User: The target is a flagellar FlbD family protein from Ruminococcus.

Target sequence: YTTEKEKCQMEITLTDMDGIRFQVATALIKEFHARGDHTEVRLFDGSRFGVREAPAEILNKISEVSNETA

Starting antibody Fv, with VH and VL each numbered sequentially: VH: DVKLVESGGGLVKLGGSLKLSCAASGFTFSDYDMSWVRQTPEKRLELVAVIKKDGSEKYYPDTVKGRFTISRDNAQNTLYLQMSSLKSEDTALYYCARGGRTYPGGFYYWGQGTTLTVSS VL: DVVMTQTPLSLPVSLGDQASISCRSSQSVVDSEGDTNLHWYLQKPGQSPKLLIYKVVIRLSGVPDRFSGSGSGTDFTLKISRVEAEDLGVYFCSQYTNNLTTFGGGTKLEIK

Advisor: Every structure and every effect on binding discussed here is a computed prediction, not a measurement.

User: Is binding better after VL I58→F, or not?

Advisor: Not. It's predicted to be far worse. VL I58, in CDR-L2, rests against target F22, V24 and F49, a hydrophobic patch. With phenylalanine there, the complex has no reliable predicted arrangement. The ring is hydrophobic too, so its size and flat shape are the likely trouble. The starting design remains the reference.

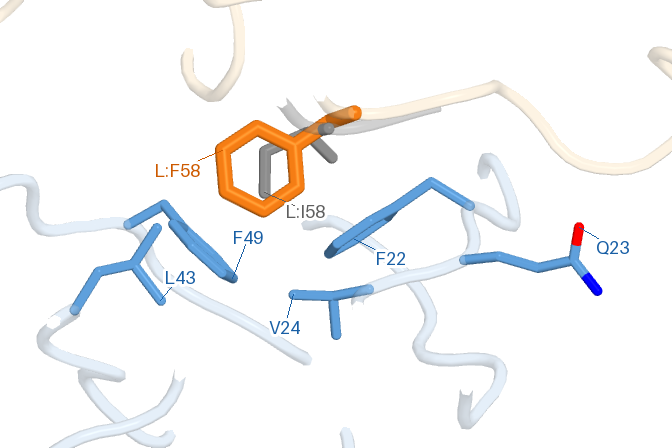
VL I58→F, with the old side chain in gray, the new one in orange, and target F22, Q23, V24, L43 and F49 in blue. These views use one predicted model apiece and draw its polar contacts as dashes; the description keeps to bonds found in a majority of the models.

User: Is complex formation with the target favoured or disfavoured by VL D35→Q?

Advisor: Neither; predicted formation is essentially unaffected. VL D35, in CDR-L1, hydrogen-bonds to the backbone of target R48. Glutamine keeps that bond and also lies against target S47 and R48. The extra contact brings no evident gain, and the edit is not kept.

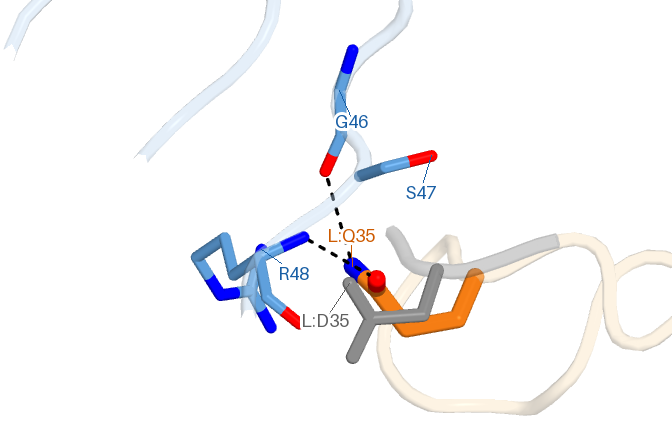
VL D35→Q beside target G46, S47 and R48.

User: Rate VL T97→I as a modification to the antibody's binding.

Advisor: Neutral, most likely, going by the prediction. Neither threonine nor isoleucine at this CDR-L3 position makes lasting contact with the target, so the added hydrophobic surface seems to have no partner. The reference is unchanged.

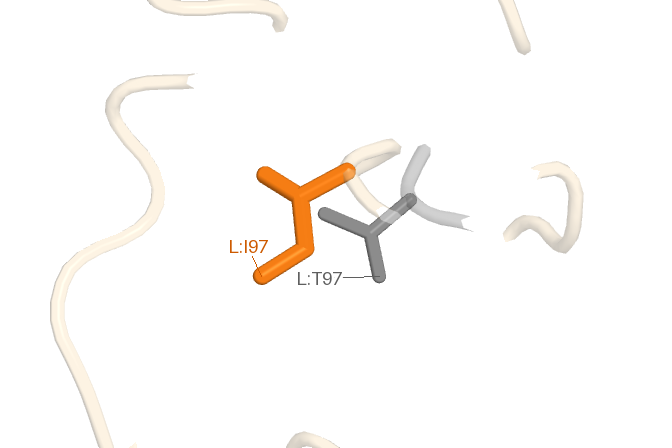
VL T97→I, with no target residue close enough to be drawn.

User: Is binding better after VL G34→P?

Advisor: No, it's modelled as worse. VL G34, in CDR-L1, only brushes target D45, G46 and S47, and the proline variant cannot be placed on the target with confidence. Glycine allows backbone angles that proline's ring forbids, so the loop may need that freedom to fit here. Glycine stays.

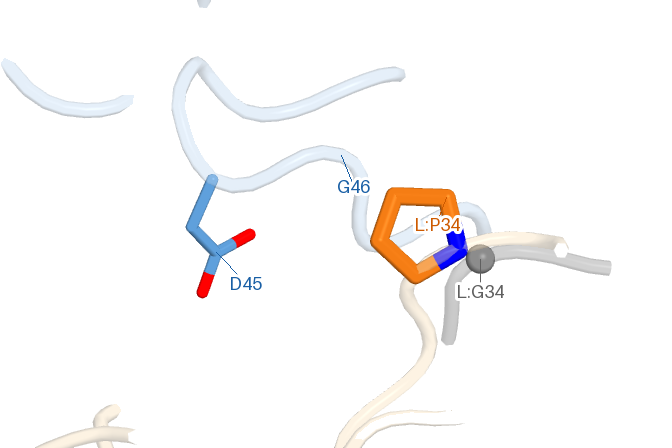
VL G34→P near target D45 and G46.

User: Does VH Y108→A favour or disfavour complex formation?

Advisor: It's predicted to disfavour it. VH Y108, in CDR-H3, packs against target I20, whereas the alanine variant has no dependable binding pose. A methyl group probably cannot cover that hydrophobic side chain as an aromatic ring does. The reference keeps its tyrosine.

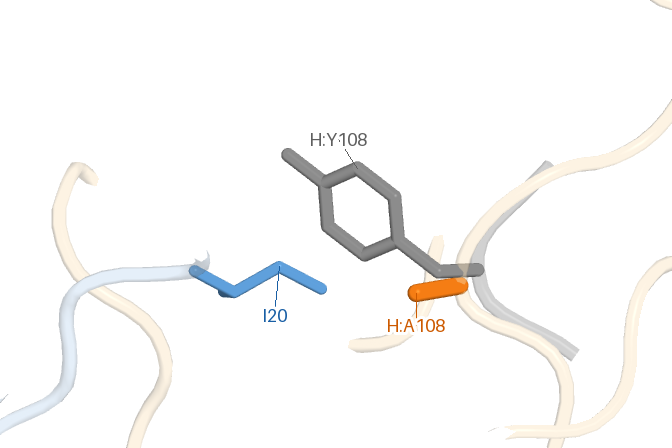
VH Y108→A next to target I20.

User: How does VL V57→L rate for binding?

Advisor: Harmful, by prediction. VL V57, in CDR-L2, sits against target L28, and with leucine the placement of the antibody becomes uncertain. Both side chains are hydrophobic, which suggests that this spot suits valine's compact shape better than a longer one. The edit is dropped.

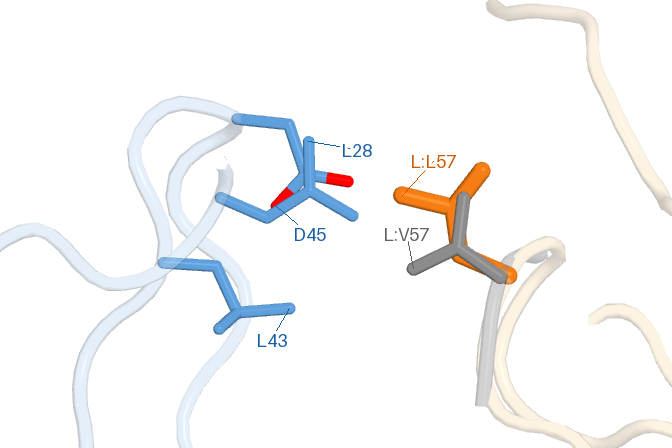
VL V57→L with target L28, L43 and D45.

User: Is binding better after VL K55→G + VL S61→D, or not?

Advisor: Not. It's expected to be worse. In CDR-L2, VL K55 hydrogen-bonds to the backbone of target R48. VL S61 lies against target R21, pairs with it backbone to backbone, and also hydrogen-bonds to target Q23 and the backbones of target R21 and F22. The variant yields no trustworthy pose. Glycine removes the lysine side chain, and aspartate cannot donate a hydrogen bond as serine does, so either edit or both could be responsible. Neither is kept.

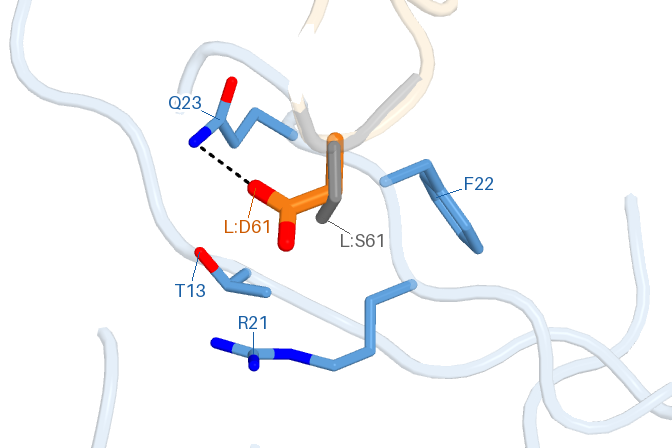
VL S61→D among target T13, R21, F22 and Q23.

User: Is complex formation favoured or disfavoured by VH F107→Y + VL D35→N?

Advisor: Favoured, in the prediction. VH position 107, in CDR-H3, has no steady contact with the target before or after. VL N35 keeps the aspartate's hydrogen bond to the backbone of target R48, while nearby VL E33 loses its salt bridge to that arginine. These contacts don't explain the gain, and neither edit can be credited alone. The variant, with both edits, becomes the reference.

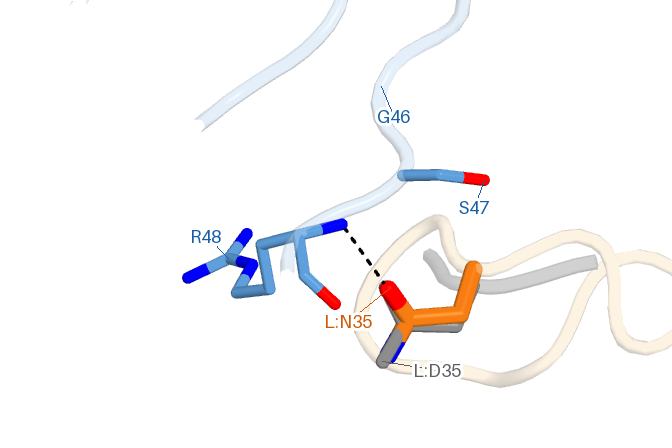
VL D35→N beside target G46, S47 and R48.

User: Rate VL T97→I on this new reference.

Advisor: Most likely neutral again, as computed. The position still stays clear of the target with either side chain, and threonine is retained.

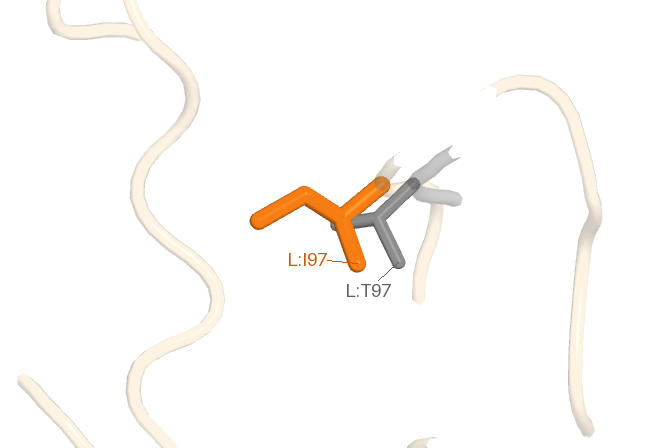
VL T97→I, with no target residue within drawing distance.

User: Is binding better after VL T101→A, or not?

Advisor: Not better; predicted binding is about the same. VL T101, in CDR-L3, has no persistent contact with the target to lose, and alanine makes none. The reference stays as it is.

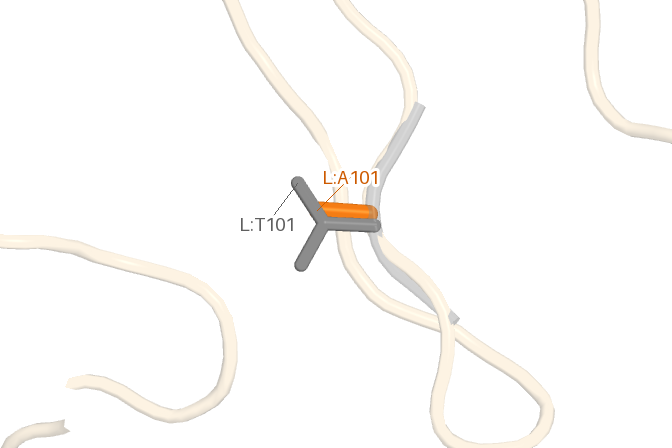
VL T101→A, with no target residue near enough to show.

User: Is the complex favoured or disfavoured by VL R59→L?

Advisor: Strongly disfavoured, as modelled. VL R59, in CDR-L2, forms a salt bridge with target E11 and a backbone-to-backbone hydrogen bond with target Q23. Leucine preserves the backbone bond but has no charge to offer the glutamate. VL S61 also loses hydrogen bonds to target Q23 and to the backbones of target R21 and F22, so the arginine may help hold this whole stretch in position. It stays.

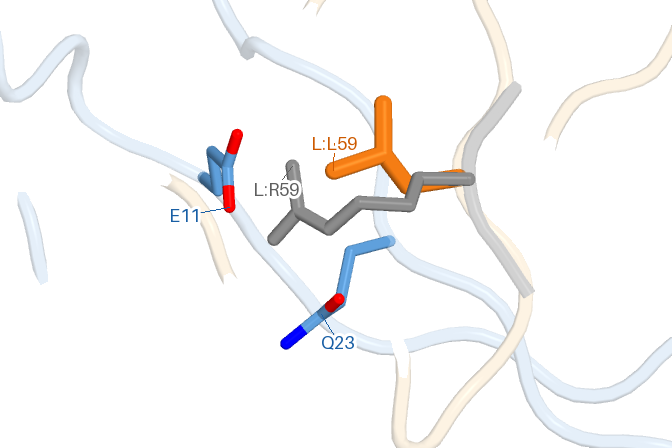
VL R59→L with target E11 and Q23.

User: Rate VH Y32→T + VH R101→K as a change to binding.

Advisor: Neutral, most likely, according to the prediction. VH Y32, in CDR-H1, touches and hydrogen-bonds to target D18. VH R101, in CDR-H3, packs against the same aspartate, forms a salt bridge with it and hydrogen-bonds to the backbone of target M17. The edits remove these contacts, leaving the bond from the backbone of VH position 101 to target D18. However, VH R98 gains a salt bridge with that aspartate, which may compensate. The pair is not carried forward.

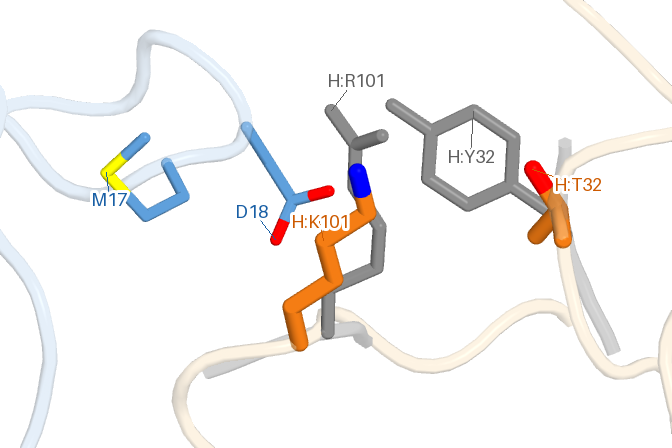
VH Y32→T + VH R101→K near target M17 and D18.

User: Does VL L60→Q make binding better, or not?

Advisor: Not. The computed result is far worse. VL L60, in CDR-L2, only grazes target I20, R21, F22 and Q23, yet with glutamine no convincing pose emerges. Such light contacts hardly explain so large a loss. The leucine may support the local fold between VL R59 and VL S61 in a way a polar residue cannot. The edit is discarded.

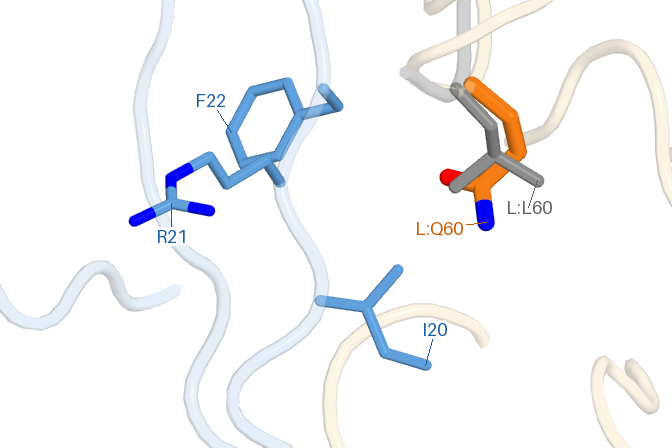
VL L60→Q alongside target I20, R21 and F22.

User: Is complex formation favoured or disfavoured by VL V57→T?

Advisor: Disfavoured, the prediction says. Threonine has nearly the shape of valine and still meets target L28, but it replaces a methyl group with a hydroxyl at a hydrophobic contact. Taken with the leucine variant, this suggests that the position needs a side chain that is both compact and nonpolar. Valine remains.

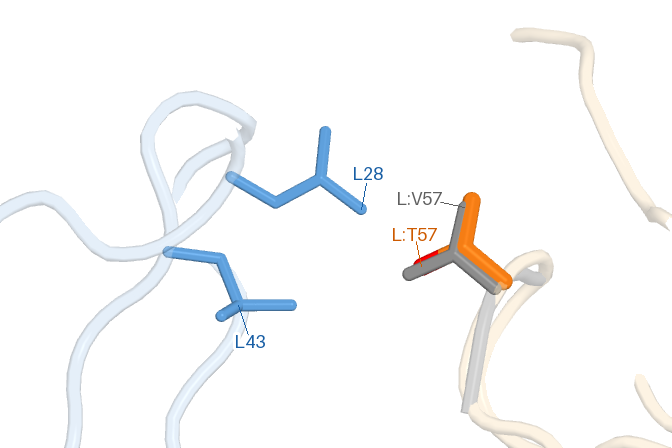
VL V57→T with target L28 and L43.

User: How would you rate VH M34→I for binding?

Advisor: Beneficial, most likely, as modelled. This CDR-H1 position makes no sustained contact with the target as methionine or as isoleucine. Elsewhere, VH R101 loses its hydrogen bond to the backbone of target M17, and VH T102 no longer rests on target D16. Those losses don't account for an improvement, though altered packing within VH might shift the loops. This variant becomes the reference.

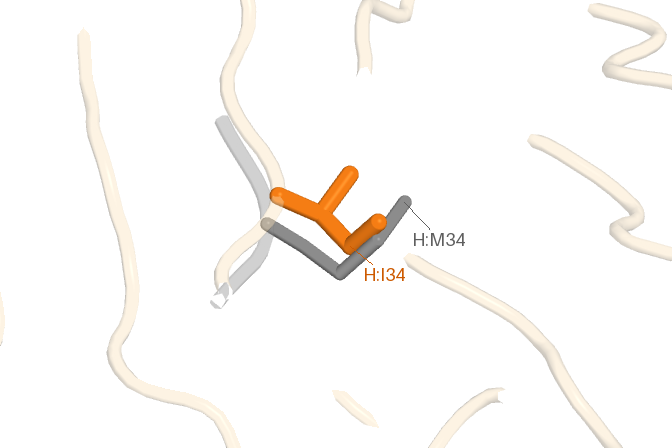
VH M34→I, with no target residue close enough to appear.

User: Is binding better after VL I58→K, or not?

Advisor: Not. It's predicted to be much worse. Lysine still lies against target F22 and F49, as isoleucine does in the reference, but burying a charge there is probably costly. In CDR-L1, VL N35 loses its hydrogen bond to the backbone of target R48, and the VL T36 backbone loses its bond to target S47. Hydrogen bonds appear from VL Y54 to target D16 and from VH R101 to the backbone of target M17, although VH R101 also approaches the like-charged target R52. Isoleucine stays.

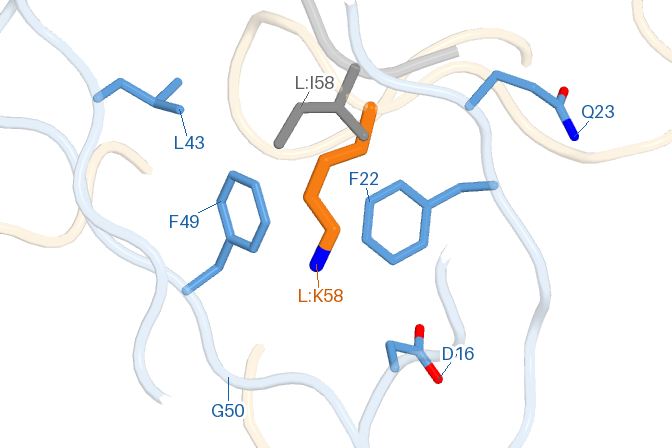
VL I58→K among target D16, F22, Q23, L43, F49 and G50.

User: On the current reference, does VL T101→A favour or disfavour the complex?

Advisor: It's predicted to favour it. Neither side chain engages the target, and elsewhere VH R101 stops packing against target D18, so the contacts offer no explanation. The same edit is neutral without VH M34→I, which could reflect a dependence on the background or variation between predictions. The edit is kept, and this variant becomes the reference.

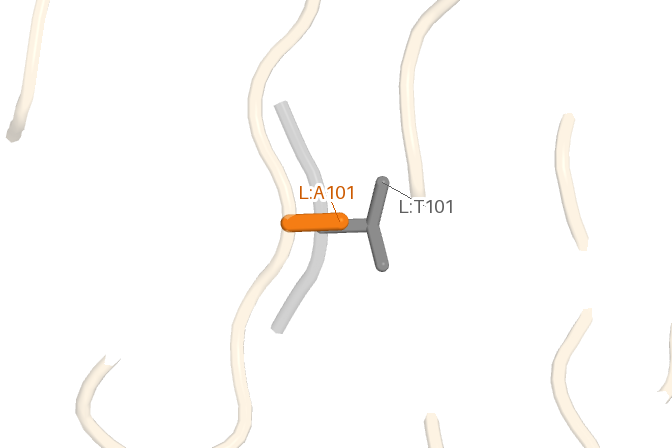
VL T101→A, with no target residue in drawing range.

User: Rate VH Y103→F as a modification to binding.

Advisor: Harmful, most likely, on the computed result. In the reference, VH Y103 in CDR-H3 hydrogen-bonds to target D16. Phenylalanine lacks the hydroxyl and instead packs against target D16, F22 and F49, while VH R101 regains its bond to the backbone of target M17. These contacts apparently don't make up for depriving the aspartate of a polar partner. Tyrosine is retained.

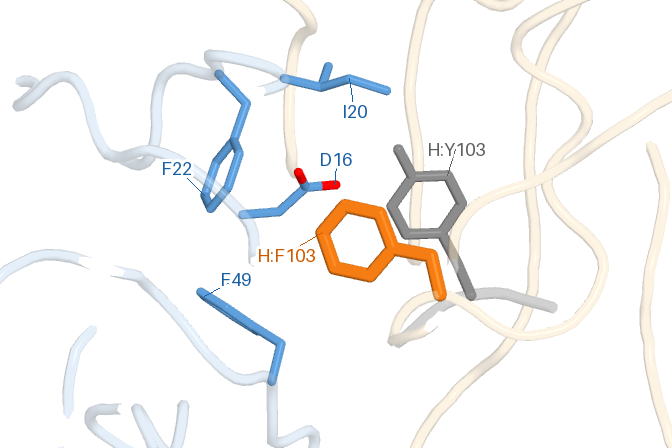
VH Y103→F with target D16, I20, F22 and F49.

User: Which design is best overall?

Advisor: The one carrying VH M34→I + VH F107→Y + VL D35→N + VL T101→A. It is predicted to bind far better than the starting design, and its interface is modelled with confidence. Of the edited residues, only VL N35 steadily contacts the target, so the improvement may be largely indirect.

Final sequence: VH: DVKLVESGGGLVKLGGSLKLSCAASGFTFSDYDISWVRQTPEKRLELVAVIKKDGSEKYYPDTVKGRFTISRDNAQNTLYLQMSSLKSEDTALYYCARGGRTYPGGYYYWGQGTTLTVSS VL: DVVMTQTPLSLPVSLGDQASISCRSSQSVVDSEGNTNLHWYLQKPGQSPKLLIYKVVIRLSGVPDRFSGSGSGTDFTLKISRVEAEDLGVYFCSQYTNNLATFGGGTKLEIK

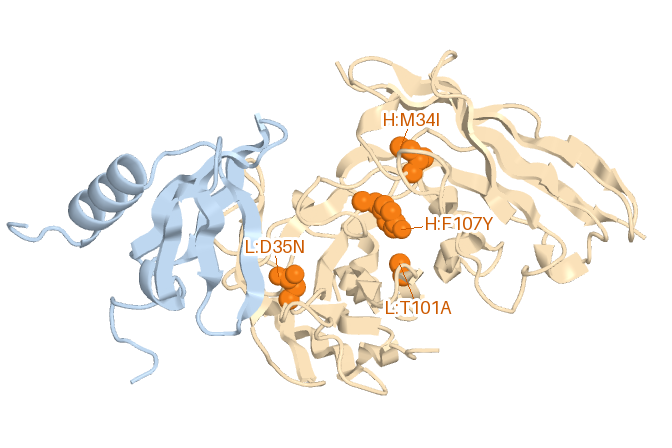
The whole final complex, with the target in pale blue, the antibody in pale orange and the side chains that differ from the start as orange spheres.

User: What does this target want from a binder?

Advisor: Above all, the predictions favour a closely fitted CDR-L2. That means a compact nonpolar VL V57 against target L28, an aliphatic VL I58 on target F22 and F49, and a positive VL R59 opposite target E11. They also favour a hydrophobic VL L60, despite its light contact. VL K55 bonds to the backbone of target R48, and the small polar VL S61 bonds along target R21 to Q23, though these two are only tested together.

In CDR-L1, the predictions favour a flexible VL G34 by target S47, with a polar residue at VL position 35 bonding to the backbone of target R48. In CDR-H3, they favour the hydroxyl of VH Y103 for target D16 and the ring of VH Y108 on target I20, which the untested VH Y109 also covers. Target D18, met by VH Y32 and VH R101, appears to tolerate a change of partners.

The changes to avoid, on these predictions, are extra bulk, polarity or charge at the hydrophobic CDR-L2 positions, proline at VL position 34, and removal of the groups that meet target E11, D16 and I20.